A helix-borne methionine, flexible and hydrophobic, marks this site on 4-carboxymuconolactone decarboxylase from Spirosoma. The binder is a nanobody, numbered sequentially along its chain. Every structure here is computed, and every verdict rests on prediction rather than measured affinity.

Target, possibly one domain of the protein: MNFFVGESTFDRGMHVRRMVLGDAHVDKANDQINELTADFQQFITHYAWGEIWTRPGLSKPNRSLITLAMLIALNRKTEFQMHVRAALNNGVSAAEIKEVIMQSALYCGLPAANEAFHLASEIVNQQP

Starting nanobody: EVQLVESGGGLVQAGGSLRLSCVASGISIKRQWMAWYRQPPGNERDWVATISGGGTDYADSVKGRFTVSRDNAKNTLYLQMNSLEPEDTATYYCWDDRHQIWGQGTLVTVSS

The two are predicted to dock like this:
Amino acid sequence: MNFFVGESTFDRGMHVRRMVLGDAHVDKANDQINELTADFQQFITHYAWGEIWTRPGLSKPNRSLITLAMLIALNRKTEFQMHVRAALNNGVSAAEIKEVIMQSALYCGLPAANEAFHLASEIVNQQP
Amino acid sequence: EVQLVESGGGLVQAGGSLRLSCVASGISIKRQWMAWYRQPPGNERDWVATISGGGTDYADSVKGRFTVSRDNAKNTLYLQMNSLEPEDTATYYCWDDRHQIWGQGTLVTVSS
Repeated sequence: MNFFVGESTFDRGMHVRRMVLGDAHVDKANDQINELTADFQQFITHYAWGEIWTRPGLSKPNRSLITLAMLIALNRKTEFQMHVRAALNNGVSAAEIKEVIMQSALYCGLPAANEAFHLASEIVNQQP
Repeated sequence: EVQLVESGGGLVQAGGSLRLSCVASGISIKRQWMAWYRQPPGNERDWVATISGGGTDYADSVKGRFTVSRDNAKNTLYLQMNSLEPEDTATYYCWDDRHQIWGQGTLVTVSS
């Protein structure tokens, strides 16, 4: 449903980013911002988290599942692990993550899916 | 069958406190994106607070006064409302993002 209540798109984006990725992750990322990266980080928070992740037409768990599939296809290992963690924060189950990776074997290939299982296992096995 | 059932609403004097409950059945609320909304009489439904596995967030009008939390063992979402004002009068609704469902609502009336 609509998340916006009198805040800028950037402020809304930072709220969603923290809720999806966790405060510790966002704090670390913000500490690493420098002159070279600052405008891009503002753009990410505004558009990715403030505009896209706030849209009502798809639930947060489903947005996470779609994101995982795309990151497998693009071979984005670090972002994939970050989004496995984010998916769990959004209430996605390990079983659902398994199914995304299984589906990805058909369209991304077995080596990509095998690596995705290894990367996801590192995050899922850290769960209490 | 997936259901959200709110309770705990009622009449309270300004400055008072009230705790709303939202009991979920047919789903687990653990780490799910869930939210409280409210609809003042004659107005649109406004966002109040959100909780996820990553934390909580609040509308500016309720920050510092309201706290959202959940009890996974009871599968229940809470809204603790302190320092209530007449402007907080509304029907309060629980929302589950995963299943895109609302509860039936519970009425909170804050008198002067």

The methionine is target M19, and binder W33, T50 and D57 lie against it. Each mutant is built on and compared with the reference, the best design so far.

## Mutant 1: T50K/Q100R

Binder T50, in CDR2, rests on target M19, while Q100, in CDR3, grazes target P56 and S59. Here is the prediction for T50K/Q100R: binding is up. K50 keeps the M19 contact, and R100 lies against target L58 and hydrogen-bonds to the P56 and L58 backbone. Arginine's reach and donor groups plausibly suit this loop, though neither change is tested alone. Both carry forward.

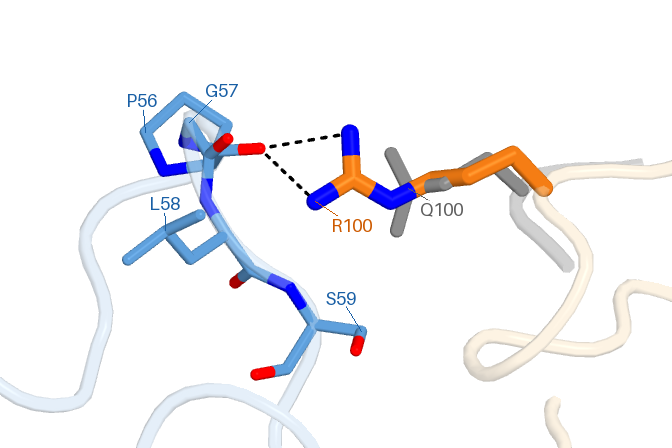
Q100R beside target P56 to S59, with the old side chain gray, the new one orange and target residues blue. Each close-up shows one of several predicted models, with close polar atoms joined by dashes; only those that persist from model to model count as bonds in the text.

## Mutant 2: R31G

In CDR1, R31 shares a backbone hydrogen bond with target G91. Versus the reference, R31G is predicted to bind far worse. That bond survives, so the contacts offer no explanation; glycine may loosen the loop.

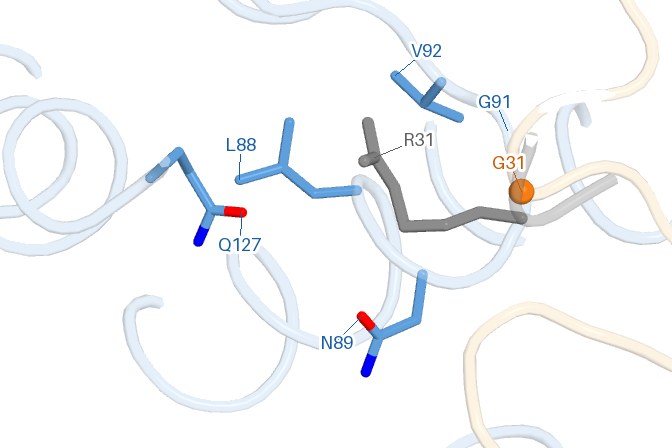
R31G near target L88, N89 and G91.

## Mutant 3: G54Y/R100Y

G54, in CDR2, makes a backbone hydrogen bond with target M19, and R100 holds the target's P56–L58 loop. Swapped into the reference, G54Y/R100Y severely impairs predicted binding. Y54 spreads over target M19 to G22 and hydrogen-bonds to N89, while Y100 trades arginine's contacts for a bond to the target S59 backbone. The added surface apparently cannot offset what is given up, but either change could be responsible.

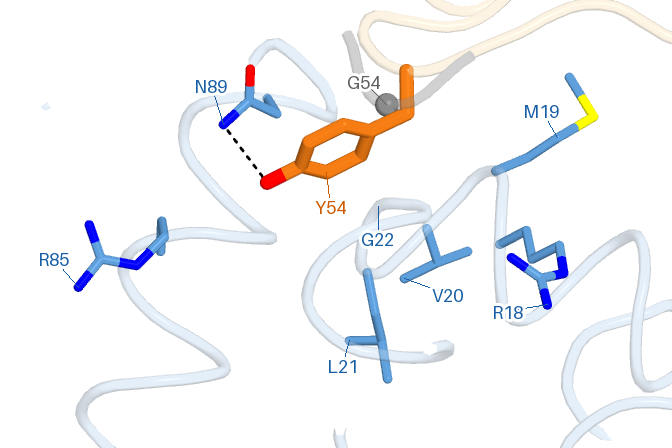
G54Y with target R18 to G22 and N89.

## Mutant 4: G53N

G53, in CDR2, pairs backbone to backbone with target N89. With G53N in place, the modelled binder falls far short of the reference. N53 keeps that bond, leans on N89 and bonds to the target L88 backbone. However, binder S52 and G54 lose contacts with M19, and R100 loses its L58 bond, suggesting that the gain displaces other parts of this interface.

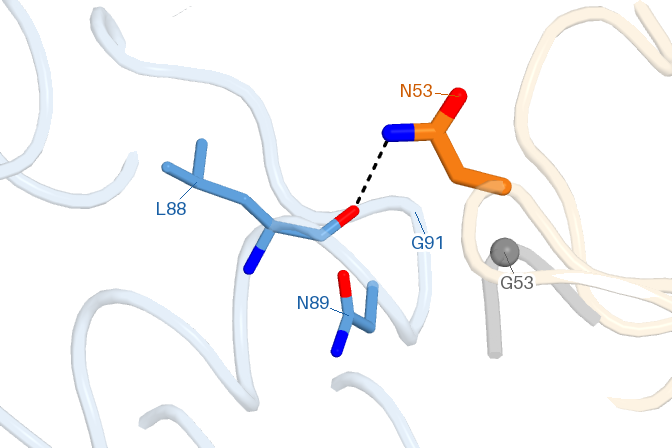
G53N beside target L88, N89 and G91.

## Mutant 5: S52F

S52, in CDR2, touches target M19 and hydrogen-bonds to its backbone. The call for S52F is that predicted binding is sharply down. No reliable complex emerges. Phenylalanine cannot supply the side-chain hydrogen bond and is probably too bulky.

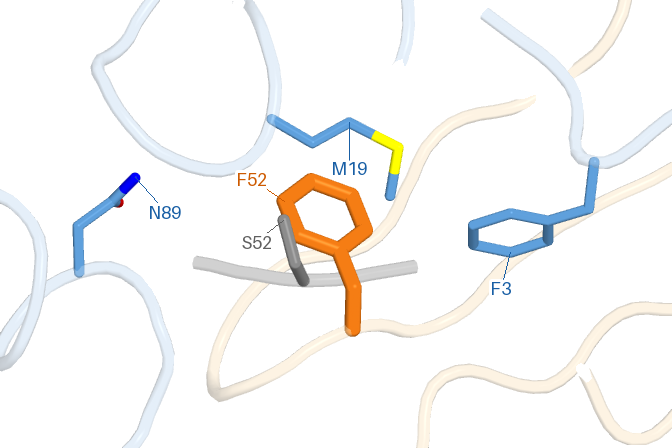
S52F with target F3, M19 and N89.

## Mutant 6: G55L

G55, also in CDR2, only brushes target M19. Against the reference, G55L is expected to bind much worse. Its placement on the target becomes uncertain, perhaps because this turn needs glycine's backbone freedom or lacks room for a side chain.

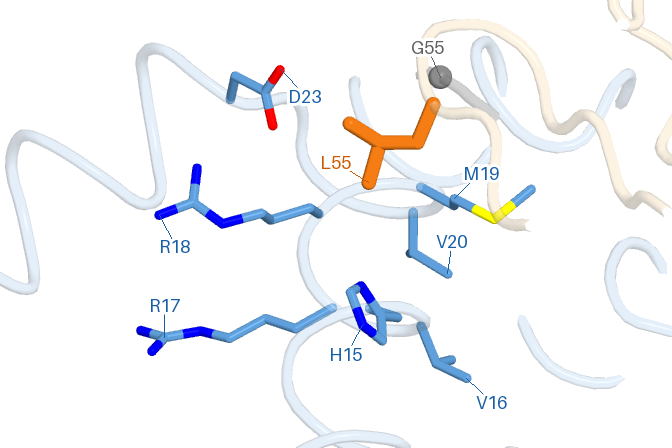
G55L overlaid on the reference pose, near target H15 to V20.

## Mutant 7: G55L/R98S

G55 skims target M19. R98, in CDR3, lies on target P61, bonds to the G91 backbone and forms a salt bridge with E96. Introducing G55L/R98S greatly weakens computed binding, leaving no dependable pose. Serine cannot replace the salt bridge, but G55L does this much alone, so the cost of R98S is unknown.

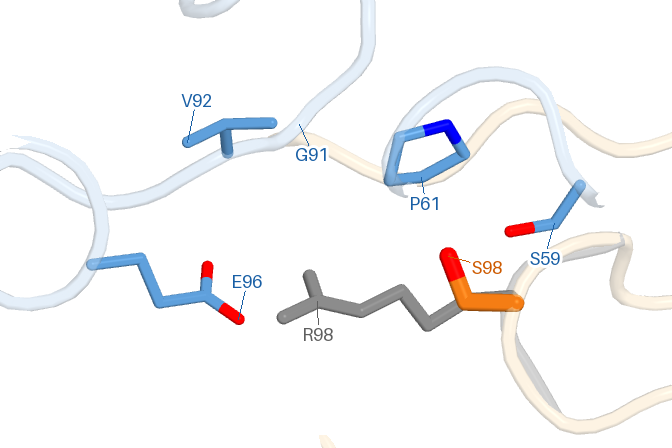
R98S overlaid on the reference pose, with target P61, G91 and E96.

## Mutant 8: G53Y/R100H

G53 bonds to the target N89 backbone, and R100 to that of P56 and L58. Carrying G53Y/R100H, the binder is predicted to trail the reference badly. The model cannot settle on a complex. Tyrosine may crowd N89, or histidine may be too short to reach the loop.

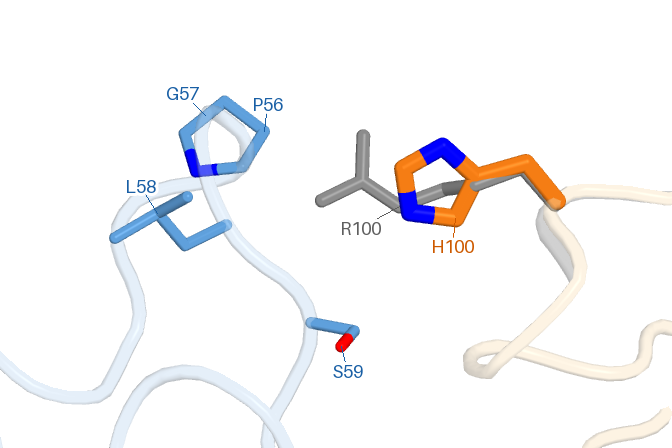
R100H overlaid on the reference pose, beside target P56 to S59.

## Mutant 9: D97Q/R100N

D97, in CDR3, touches target S59 and bonds to the K60 backbone, next to the loop R100 holds. For D97Q/R100N, the forecast is that binding is far down, with no trustworthy pose. Both charges disappear and position 100 shortens, which may undo CDR3's hold on this stretch.

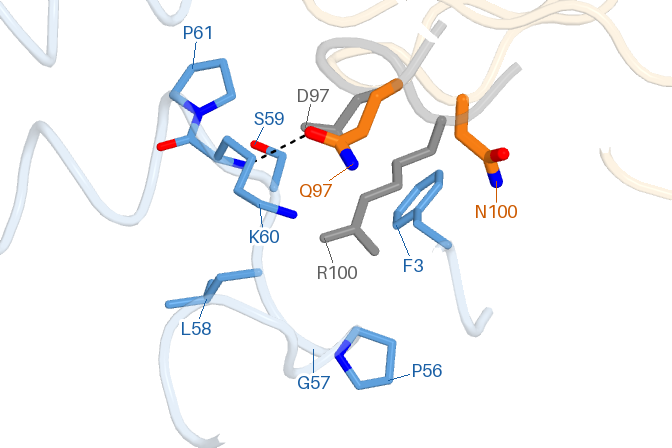
D97Q/R100N with target P56 to P61.

## Mutant 10: S52I/R98F

S52 bonds to the target M19 backbone, and R98 pairs with target E96. Relative to the reference, S52I/R98F binds far worse in the prediction. No convincing arrangement is found. Both replacements put hydrophobic groups where polar ones made bonds, and either might be enough.

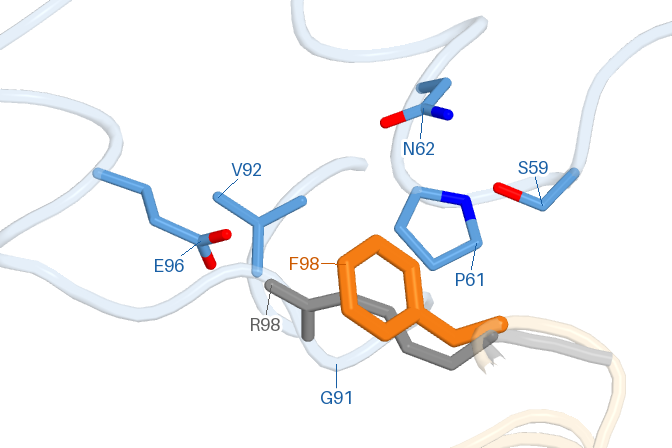
R98F overlaid on the reference pose, near target P61, G91 and E96.

## Mutant 11: K30R

K30, in CDR1, has only a glancing contact with target G91. Swapped into the reference, K30R leaves predicted binding about the same. R30 grazes target G91 and P128, consistent with one long, positive side chain standing in for another at the rim. K30 stays.

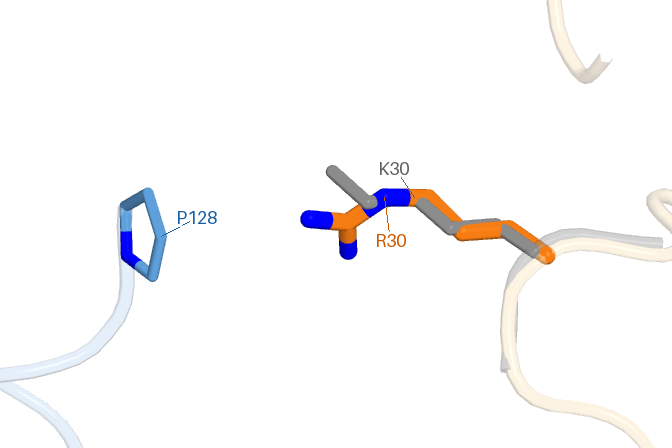
K30R near target P128.

## Mutant 12: G55K

G55 sits at the fringe of target M19. With G55K in place, the binder is expected to underperform the reference by a wide margin. As with leucine, the pose is unresolved, which points to a need for glycine rather than a particular side-chain chemistry.

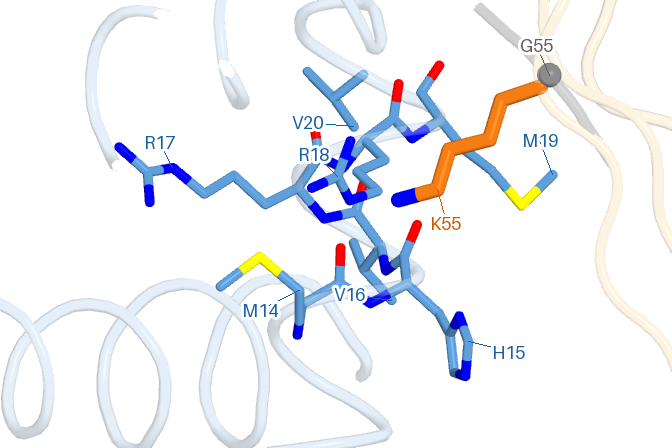
G55K overlaid on the reference pose, beside target M14 to V20.

## Mutant 13: S52N

S52 rests against target M19 and bonds to its backbone. Here is the call for S52N: predicted binding is up. N52 keeps both contacts, touches target N89 and hydrogen-bonds to N90. Binder W47 gains target E7 and H15, while W33 loses N90 and K50 loses M19. A compact amide seems able to link the two helices where phenylalanine and isoleucine could not. S52N joins the reference.

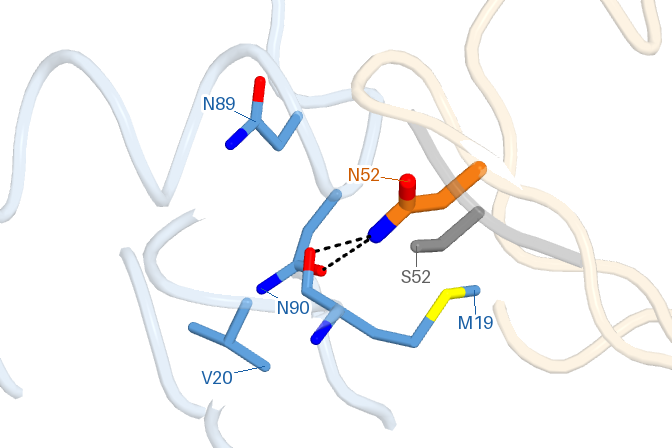
S52N among target M19, V20, N89 and N90.

## Mutant 14: D57H/R98F

D57, in CDR2, hydrogen-bonds to target H15 and touches H15 and M19; R98 bridges to target E96. Versus the reference, D57H/R98F is computed to bind far worse. The complex is poorly defined. Losing either charged anchor could explain this.

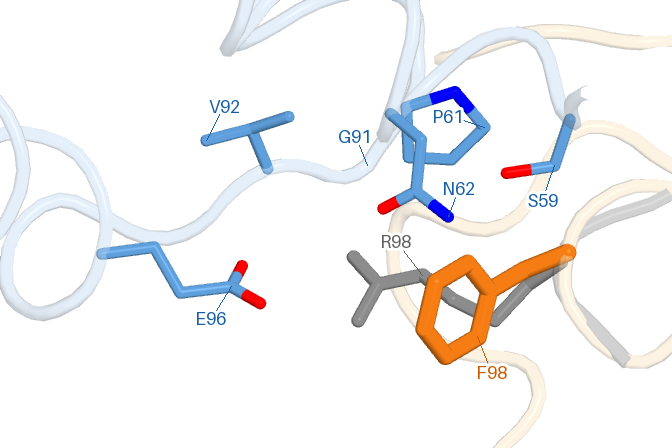
R98F overlaid on the reference pose, with target P61, G91 and E96.

## Mutant 15: R31K/D57G

R31 now bonds to the backbone of target L88 as well as G91, and D57 holds target H15. Placed in the reference, R31K/D57G strongly impairs modelled binding. K31 retains only the G91 bond, and binder G57 merely brushes target M19. The W47 bond to target E7 and the D97 salt bridge to target K60 also go. Lost polar contacts are the likely cause, though the two changes cannot be separated.

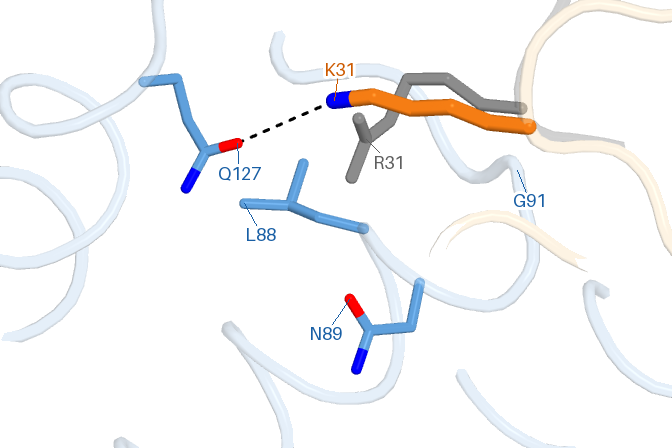
R31K near target L88, N89 and G91.

## Mutant 16: G54L/Y58A

In CDR2, G54 now just grazes target N89, and Y58 grazes target H15. With G54L/Y58A in place, the binder roughly matches the reference in predicted binding. L54 settles against N89, and A58 remains marginal. Position 54 can evidently accept a side chain in this setting, but neither change is kept.

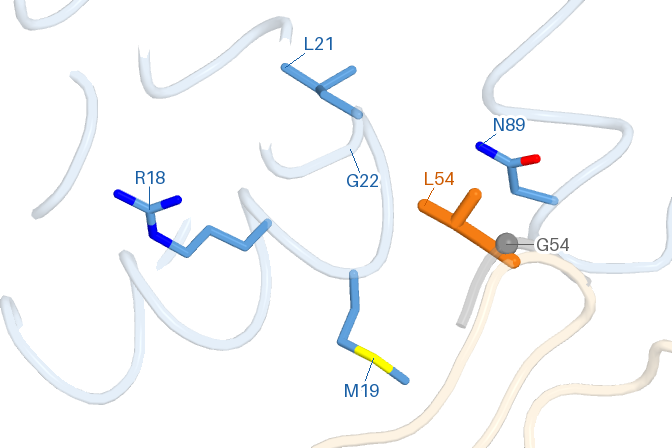
G54L with target M19, G22 and N89.

## Mutant 17: K30S

K30 makes no consistent contact with the target in this reference. The prediction for K30S is that binding is steeply down, without a credible pose. Contacts do not account for this. Since arginine was tolerated, length or positive charge may matter indirectly.

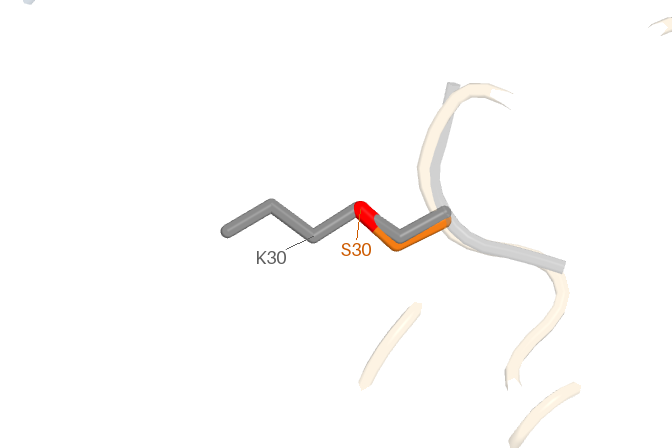
K30S overlaid on the reference pose, with no target residue close enough to draw.

## Mutant 18: G53N/H99N

G53 shares its backbone bond with target N89, while H99, in CDR3, has no lasting target contact. Versus the reference, G53N/H99N is predicted to bind better. N53 again touches N89 and bonds to the target L88 backbone, which binder R31 releases; N99 stays clear of the target. Binder W33 regains target N90, and R100 adds a bond to the target G57 backbone. G53N was costly in mutant 4, so its effect appears to depend on context, possibly N52 next door or the accompanying N99. Both changes are kept.

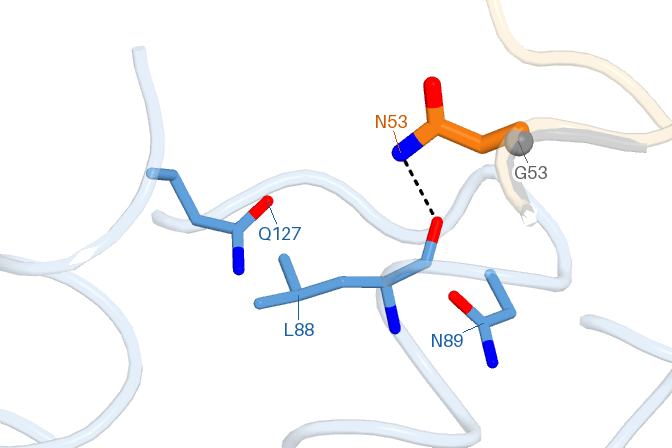
G53N beside target L88, N89 and Q127.

## The resulting design

Mutant 18 is the best overall. It carries T50K/S52N/G53N/H99N/Q100R, has a confidently modelled interface and is predicted to bind far better than the start.

Final sequence: EVQLVESGGGLVQAGGSLRLSCVASGISIKRQWMAWYRQPPGNERDWVAKINNGGTDYADSVKGRFTVSRDNAKNTLYLQMNSLEPEDTATYYCWDDRNRIWGQGTLVTVSS

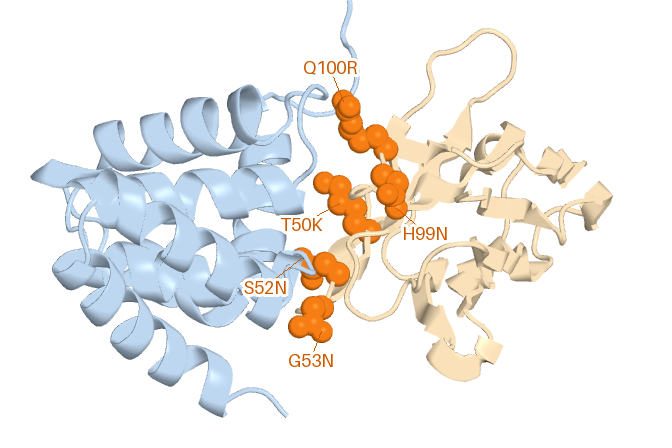
The final complex, with the target pale blue, the binder pale orange and side chains that differ from the start as orange spheres.

## What this target wants

The predictions favor an aromatic surface over target M19 and V20, supplied by binder W33, surrounded by polar contacts, many to the target's backbone. In CDR2, they favor a compact hydrogen-bonding side chain at 52, best asparagine, linking target M19 and N89. Asparagine at 53 reaches target L88, but is favored only alongside N52 and N99. Binder D57 and W47 cover target H15, and Q32 holds target G91.

In CDR3, the preferred designs keep D97 against target K60, R98 against E96 and R100 along the P56–G57 backbone. These three and D57 were changed only in combinations, so their individual importance is inferred.

The predictions argue against bulky hydrophobic residues at 52, replacing G55, and trimming K30 or R31 to small residues, even though those CDR1 side chains touch little of the target.